The target is a polyketide cyclase/dehydrase from Nocardiopsis.

Target sequence: MAGHEIDERGLLSGPNTTERPRTTSTAVYTAHFDAPPDRVFAFCTSRSGLEDSMPGGVRVLRWPEAGFAEGETMVMRWRLAGLLPVRWVGVIDSFEEGDHFTDLQLRGMFRYFRHTHTTAPEGAGTAYTDRVEFASLFGPIVDRTVLRFVMDRMFLQRLARMRELVEAGA

Starting minibinder sequence: MTKKELKDMKIEAEAYLLATFVKEVLTDPNPEGEQKALVKKAFKKLDKLLDKLPDGNPPFKNIKKAVRKSYKPLRN

Here is the predicted structure of the unmutated complex.
């Protein structure tokens, strides 16, 4: 938990969500974008990029205003199914400008959630990857079935929206 | 996935999202006002939805069992 800020509202309280449980699941979502890698990376690290591309509505409550770097934190408010508000607190666990960043859940709806965003040149555009390691609050059987279904639908919608936004800015 | 399997999975997904929301609110020492206003309705909808899930069929049995286990403390 090095580099974390303690939130007086208890955002860092609760179960150890940064400790990787014995059993996790991994999902990988890949897309090609007809936009330069630096544009895609800048989009993915922007406040508006997050708010505009996430299904169901996301509002950023705290953002690393000096830019992404290991140890920087963020807070967002998410609407499950567009209706049910939840908070999510994360920390940047790994960062390399123009290449990747990893956000790790400190507090939120998962028992464990580690998400790596990767950009790489692909032809005249970008190969973009979302790699997610996760565990729900309900155990690995739920994780491999219904949660995987929910995540697949959410991330595919996210990728489609990202394509619209980054390619329109080309 | 068959049309019926997709329909059933969507029902289970709704149960998952409701269960996730209810657990988040009830375990938060300082939930937001909108969360507090919604949690009772969300729990009632979840409870009704779980009663409609088939008892003997995975994956419905999986989410139903997991949710009932997670909310045992709420009965006290």
């Amino acid at each position: 938990m090095a580099g974390h800020e303690i939130d007086e509202r208890g955002l860092l309280s609760g179960p150890n969500t940064t400790e990787r449980p014995r059993t996790t699941s991994t999902a990988v979502y890949t897309a090609h974008f007809d936009a330069p890698p630096d544009r895609v990376f800048a989009f993915c690290t922007s406040r508006s990029g997050l708010e505009d591309s996430m299904p169901g509505g996301v509002r950023v409550l705290r953002w690393p205003e000096a830019g992404f770097a290991e140890g920087e934190t963020m807070v967002m408010r998410w609407r499950l199914a567009g209706l049910l508000p939840v908070r999510w607190v994360g920390v940047i666990d790994s960062f390399e400008e123009g290449d990747h960043f990893t956000d790790l859940q400190l507090r939120g709806m998962f028992r464990y959630f580690r998400h790596t965003h990767t950009t790489a040149p692909e032809g005249a555009g970008t190969a973009y990857t979302d790699r997610v390691e996760f565990a729900s609050l309900f155990g690995p059987i739920v994780d491999r079935t219904v949660l995987r279904f929910v995540m697949d639908r959410m991330f595919l919608q996210r990728l489609a929206r990202m394509r619209e936004l980054v390619e329109a800015g080309a | 996935m068959t049309k019926k399997e997709l329909k059933d999975m969507k029902i289970e997904a709704e149960a998952y999202l409701l269960a996730t929301f209810v657990k988040e609110v009830l375990t938060d020492p300082n939930p937001e006002g909108e969360q507090k206003a919604l949690v009772k309705k969300a729990f009632k909808k979840l409870d009704k939805l779980l009663d409609k899930l088939p008892d003997g069929n995975p994956p419905f049995k999986n989410i139903k069992k997991a949710v009932r286990k997670s909310y045992k403390p709420l009965r006290n």

All structures and outcomes below are predicted by a structural model, and none has been measured.

## Candidate 1: E34W

Q: With the starting design as the template, what does E34W in the binder's second helix do?

A: Computed binding goes down sharply. Glu34 forms salt bridges with target Arg77 and Arg79 and rests against target Pro85. With tryptophan, the model cannot place the binder reliably. The likely cause is that a bulky, neutral ring cannot replace those charge pairs.

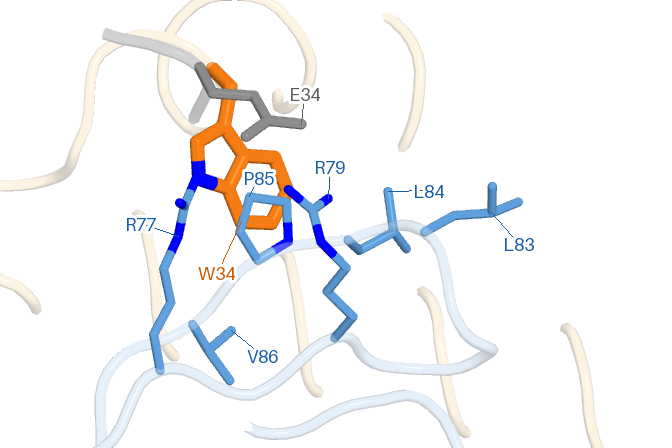
E34W laid onto the template's pose near target Arg77, Arg79 and Pro85, with the old side chain gray, the new one orange and target residues blue. In every panel, a dashed line is a polar contact in that particular model; the text follows the consensus of the predictions, so the two can differ.

## Candidate 2: E32H and V67L

Q: How does the binder fare with E32H in a loop and V67L in helix 3?

A: It ranks far lower. Glu32 pairs with target Arg77 and Arg87, whereas His32 finds no lasting partner, and the binder shifts. Position 67 has no stable target contact before or after. The lost salt bridges are a plausible cause, but the two replacements are not separated.

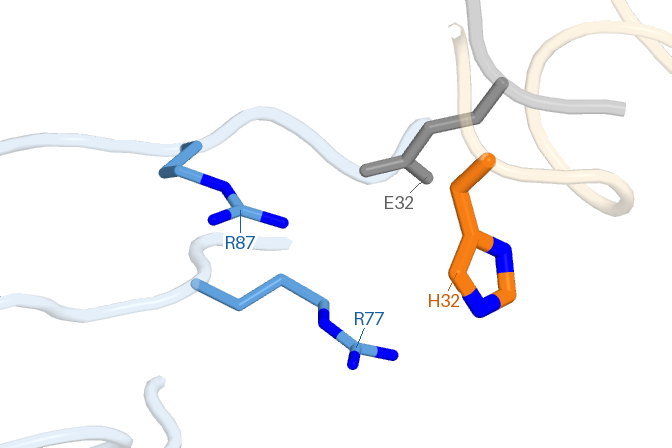
E32H beside target Arg77 and Arg87.

## Candidate 3: E24I

Q: What follows from E24I in the binder's first helix?

A: Computed binding goes up, and this candidate becomes the template. Glu24 touches target Val86, while Ile24 reaches both Val86 and Met109, nonpolar neighbors that probably suit a hydrocarbon better than a charge. Binder Leu17 also picks up target Ala81, and binder Leu38 and Ala42 meet target Leu84. The gain comes despite the loss of both salt bridges to target Arg77.

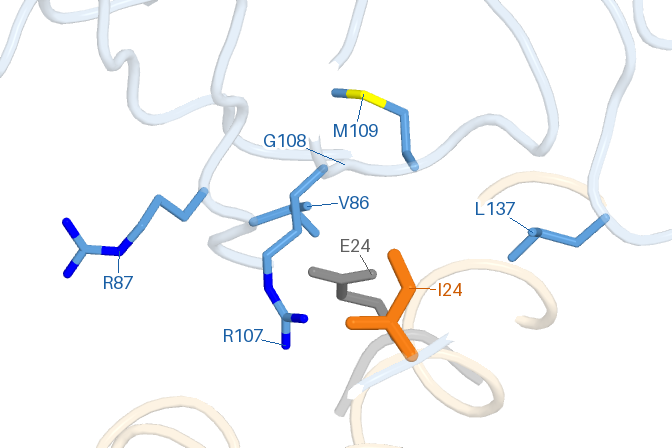
E24I with target Val86, Met109 and their neighbors.

## Candidate 4: D28Q and P59S

Q: What happens when the binder takes D28Q in a loop and P59S in helix 3?

A: The calculation disfavors the pair. Neutral Gln28 gives up the salt bridge from Asp28 to target Arg107. Pro59 lies against target Thr145, which Ser59 only brushes. Salt bridges to target Arg79 and Arg87 also disappear, so weaker charge pairing may explain the loss, though either replacement could contribute.

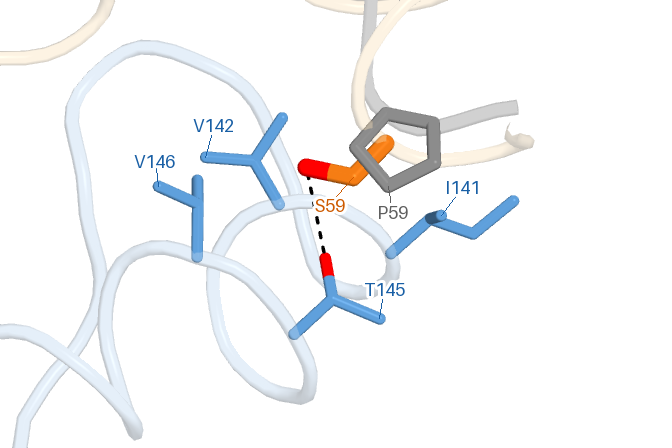
P59S near target Ile141, Val142 and Thr145.

## Candidate 5: A13L

Q: How does A13L, in helix 1 of the binder, compare with the template?

A: It brings a large predicted loss. Leu13 touches target Phe149 as Ala13 does, but binder Leu6 loses that same ring and binder Met9 loses target Val146. The larger side chain may hold this end of the helix away from the target.

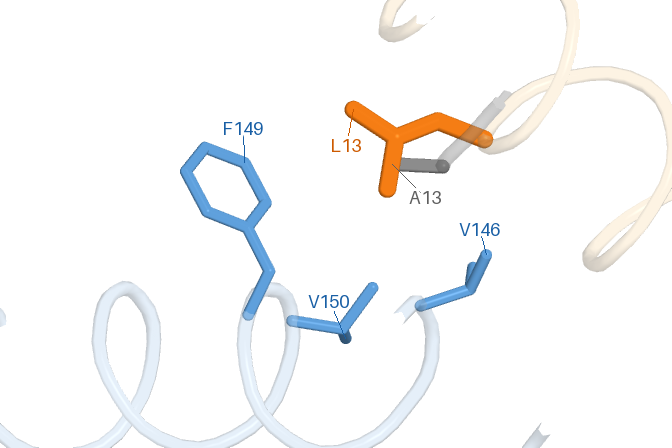
A13L facing target Val146, Phe149 and Val150.

## Candidate 6: F21V and Q35H

Q: What do F21V in binder helix 1 and Q35H in helix 2 do together?

A: Computed binding drops steeply. In the template, Phe21 covers target Leu84 and Pro85, and binder Gln35 hydrogen-bonds to that proline's backbone. The candidate has no dependable pose. Both replacements alter contacts with one target strand, so this result cannot be assigned to either alone.

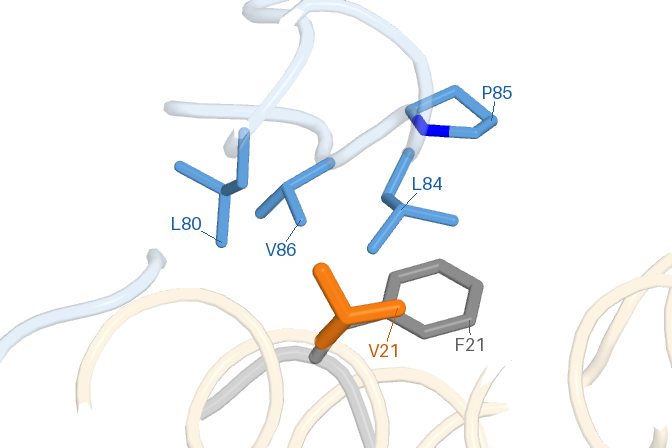
F21V laid onto the template's pose, with target Leu80, Leu84, Pro85 and Val86.

## Candidate 7: A19V

Q: Where does the binder rank with A19V in helix 1?

A: Far below the template. Ala19 sits against target Phe138, and with valine the binder's placement becomes uncertain. There may be room beside that ring for a methyl group but not a branched side chain. Valine is also generally less suited to helices.

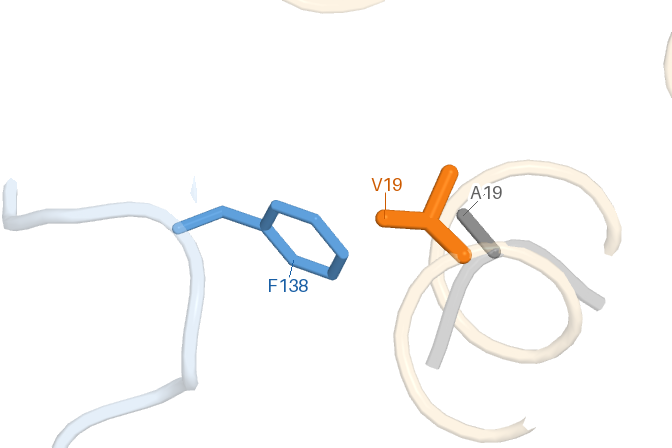
A19V laid onto the template's pose beside target Phe138.

## Candidate 8: A13M and N62H

Q: What comes of combining A13M in binder helix 1 with N62H in helix 3?

A: The candidate ranks lower. Met13 trades alanine's contact with target Phe149 for Val150 and Arg153, while position 62 only grazes the target in either form. Binder Leu6 and Met9 lose the same contacts as with A13L. This again suggests that position 13 needs to be small, although N62H may share responsibility.

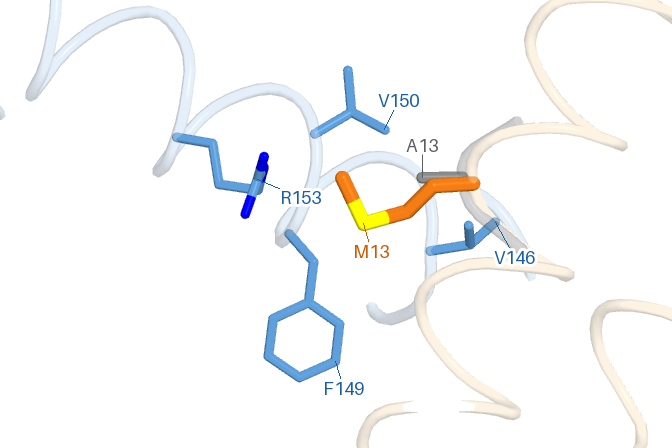
A13M among target Phe149, Val150 and Arg153.

## Candidate 9: L18Y

Q: What is the effect of L18Y in the binder's first helix?

A: Computed binding is about the same, and the template stays. Leu18 only skims target Leu84, while Tyr18 settles against both Ala81 and Leu84. However, binder Leu38 and Ala42 lose their contacts with that leucine, so the changes may cancel.

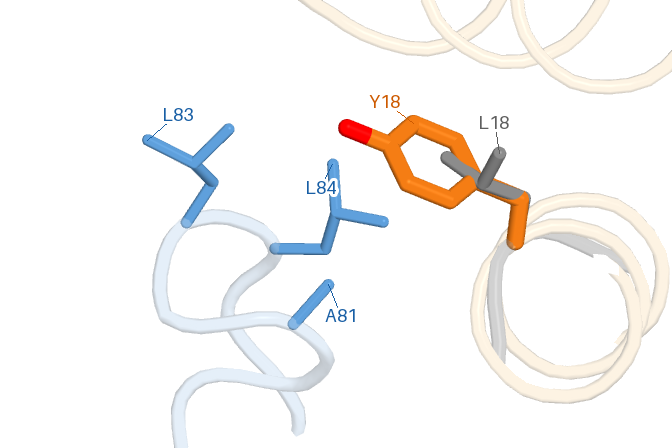
L18Y near target Ala81, Leu83 and Leu84.

## Candidate 10: Y16S and D28E

Q: How does the calculation treat Y16S in binder helix 1 alongside the loop replacement D28E?

A: It strongly disfavors them and finds no reliable pose. Tyr16 spans target Ser136, Phe138, Val142, Val146 and Leu147, a mostly nonpolar surface that serine is probably too small to cover. D28E keeps the charge that pairs with target Arg107 but lengthens the side chain. Losing the ring is the likelier cause, though it is not tested alone.

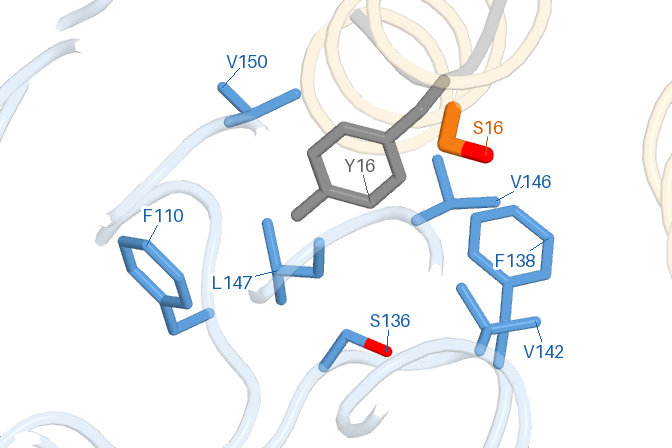
Y16S with target Phe138, Val142, Val146 and Leu147.

## Candidate 11: I63F

Q: What does I63F do in the binder's third helix?

A: It gives a predicted gain and joins E24I in the template. Ile63 touches target Val142, and Phe63 extends to Val146 as well. The larger ring probably covers this nonpolar face of the target helix more fully, even though binder Ala66 loses contact with target Phe138.

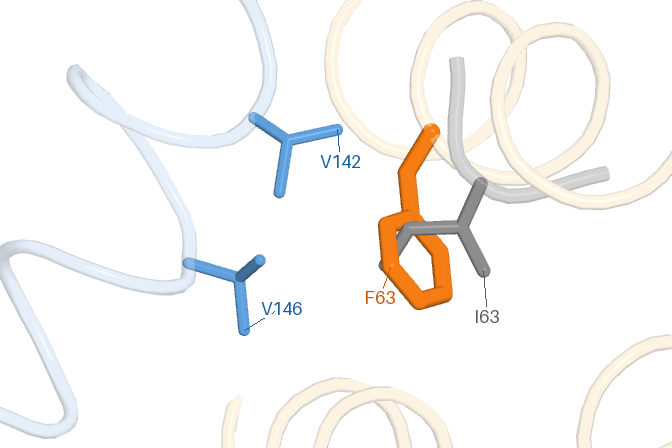
I63F beside target Val142 and Val146, with the old binder laid onto the new pose.

## Candidate 12: F21V

Q: How does F21V fare as the only replacement in this template?

A: It ranks far lower. Val21 keeps target Leu84 but exchanges Pro85 for Leu80. The binder shifts, losing its salt bridges to target Arg79 and Arg87. F21V is thus costly without Q35H, perhaps because the phenylalanine ring keeps the binder aligned on this strand.

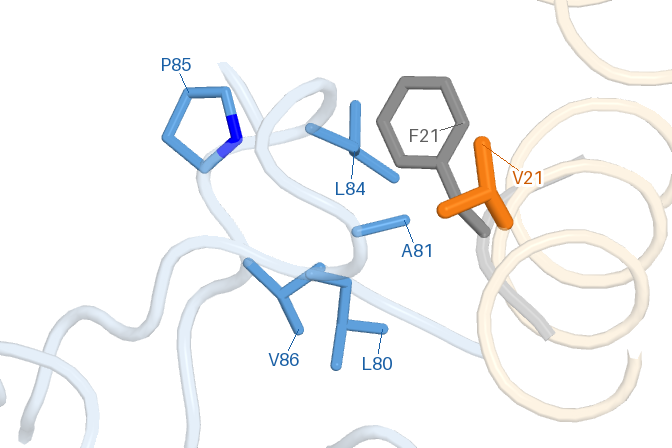
F21V among target Leu80, Leu84 and Pro85.

## Candidate 13: L18Y

Q: What does L18Y do now that the binder carries Phe63?

A: The ranking is essentially unchanged, and the replacement is not kept. Here Leu18 already rests on target Leu84. Tyr18 adds target Ala81, but binder Leu38 loses target Leu84, which again looks like an even trade.

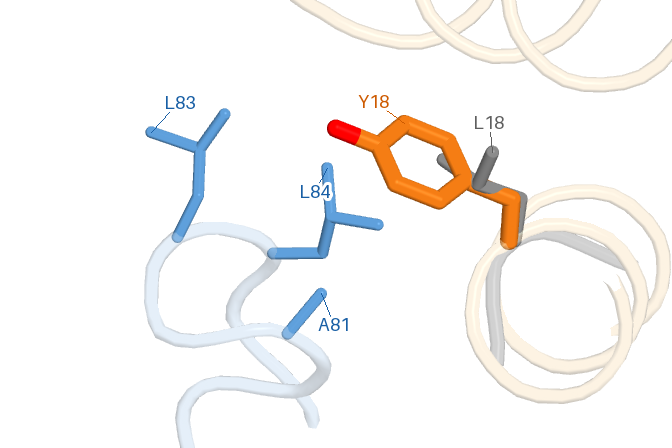
L18Y beside target Ala81, Leu83 and Leu84.

## Candidate 14: Y16W

Q: What happens with Y16W, which exchanges one aromatic residue for another in binder helix 1?

A: The predicted loss is large. Trp16 retains target Phe138, Val146 and Leu147 and adds Val150, but loses Ser136 and Val142, and the pose moves. Together with the serine candidate, this suggests that the site favors tyrosine's particular size and shape.

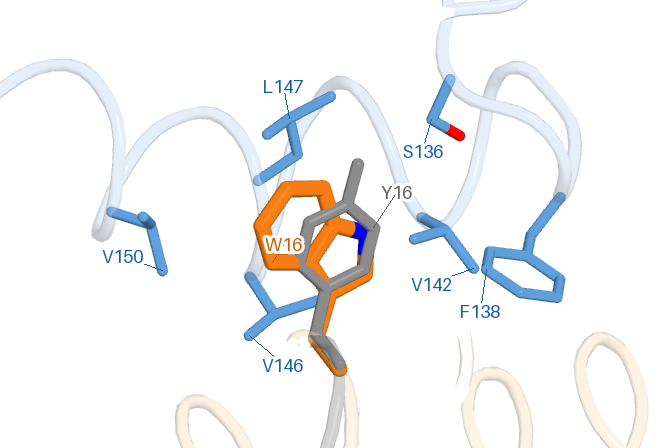
Y16W with target Ser136, Phe138, Val142, Val146, Leu147 and Val150.

## Candidate 15: L17Y

Q: How does computed binding respond to L17Y in binder helix 1?

A: It goes down. Tyr17 keeps leucine's contacts with target Leu80 and Ala81 and also reaches Val150, while binder Leu38 loses target Leu84. The contacts do not clearly explain the result, but a rigid ring with a polar hydroxyl may fit this nonpolar spot less well.

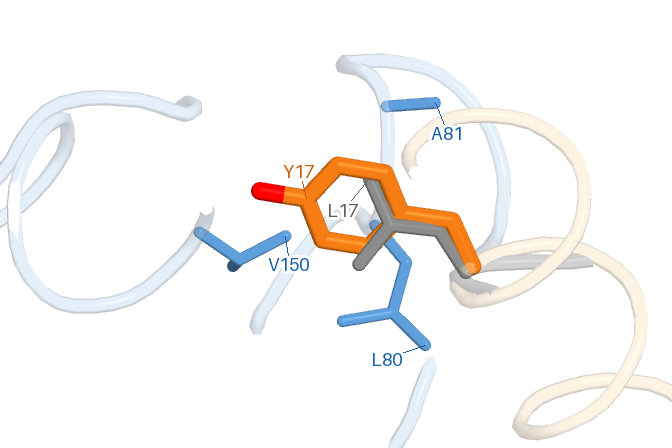
L17Y near target Leu80, Ala81 and Val150.

## Candidate 16: L18Y and Y71L

Q: What results from pairing L18Y in binder helix 1 with Y71L in helix 3?

A: The calculation favors the pair, and both enter the template. Tyr18 again touches target Ala81 and Leu84, as binder Leu38 loses the latter. Position 71 only grazes target Phe138 before and after. Since L18Y alone makes little difference, the gain appears to depend on Y71L, by itself or in combination. The contacts do not show why.

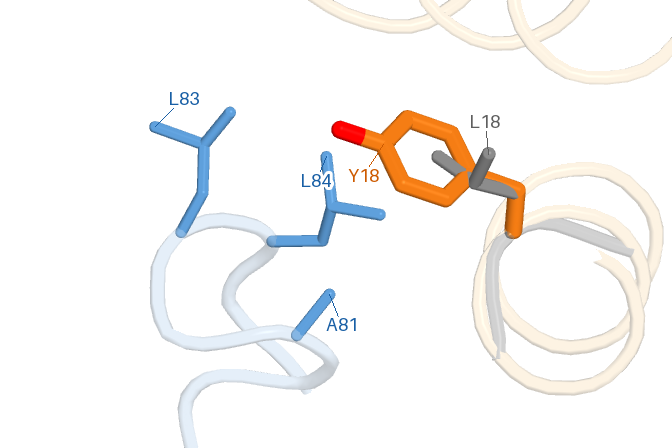
L18Y with target Ala81, Leu83 and Leu84.

## What the predictions favor

The best design is candidate 16, which carries L18Y, E24I, I63F and Y71L and ranks far above the start in computed binding.

Final sequence: MTKKELKDMKIEAEAYLYATFVKIVLTDPNPEGEQKALVKKAFKKLDKLLDKLPDGNPPFKNFKKAVRKSLKPLRN

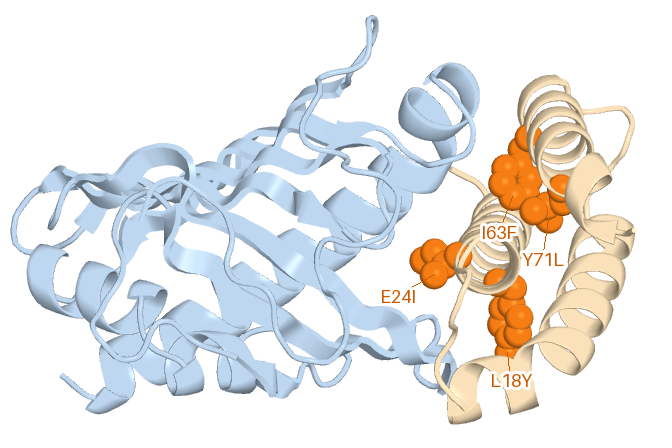
The whole final complex, with the target pale blue, the binder pale orange and side chains that differ from the start as orange spheres.

The predictions favor a closely fitted, largely nonpolar face on binder helix 1. Tyr16 lies among target Phe138, Val142, Val146 and Leu147, while Phe21 covers target Leu84 and Pro85. Isoleucine is preferred to glutamate at binder position 24, beside target Val86 and Met109, and phenylalanine to isoleucine at 63, over target Val142 and Val146. Binder position 18 accepts leucine or tyrosine, and Leu71 is favored in the presence of Tyr18.

Around this core, the favored designs keep binder Asp28, Glu32 and Glu34 paired with target Arg107, Arg87 and Arg79, respectively. They also keep the hydrogen bond from binder Gln35 to the backbone of target Pro85.

The calculation disfavors enlarging binder Ala13 or Ala19, shrinking Phe21 to valine, and placing tryptophan at 16 or tyrosine at 17. Candidates that remove the acidic group at 28, 32 or 34 also rank lower, though only position 34 is tested alone.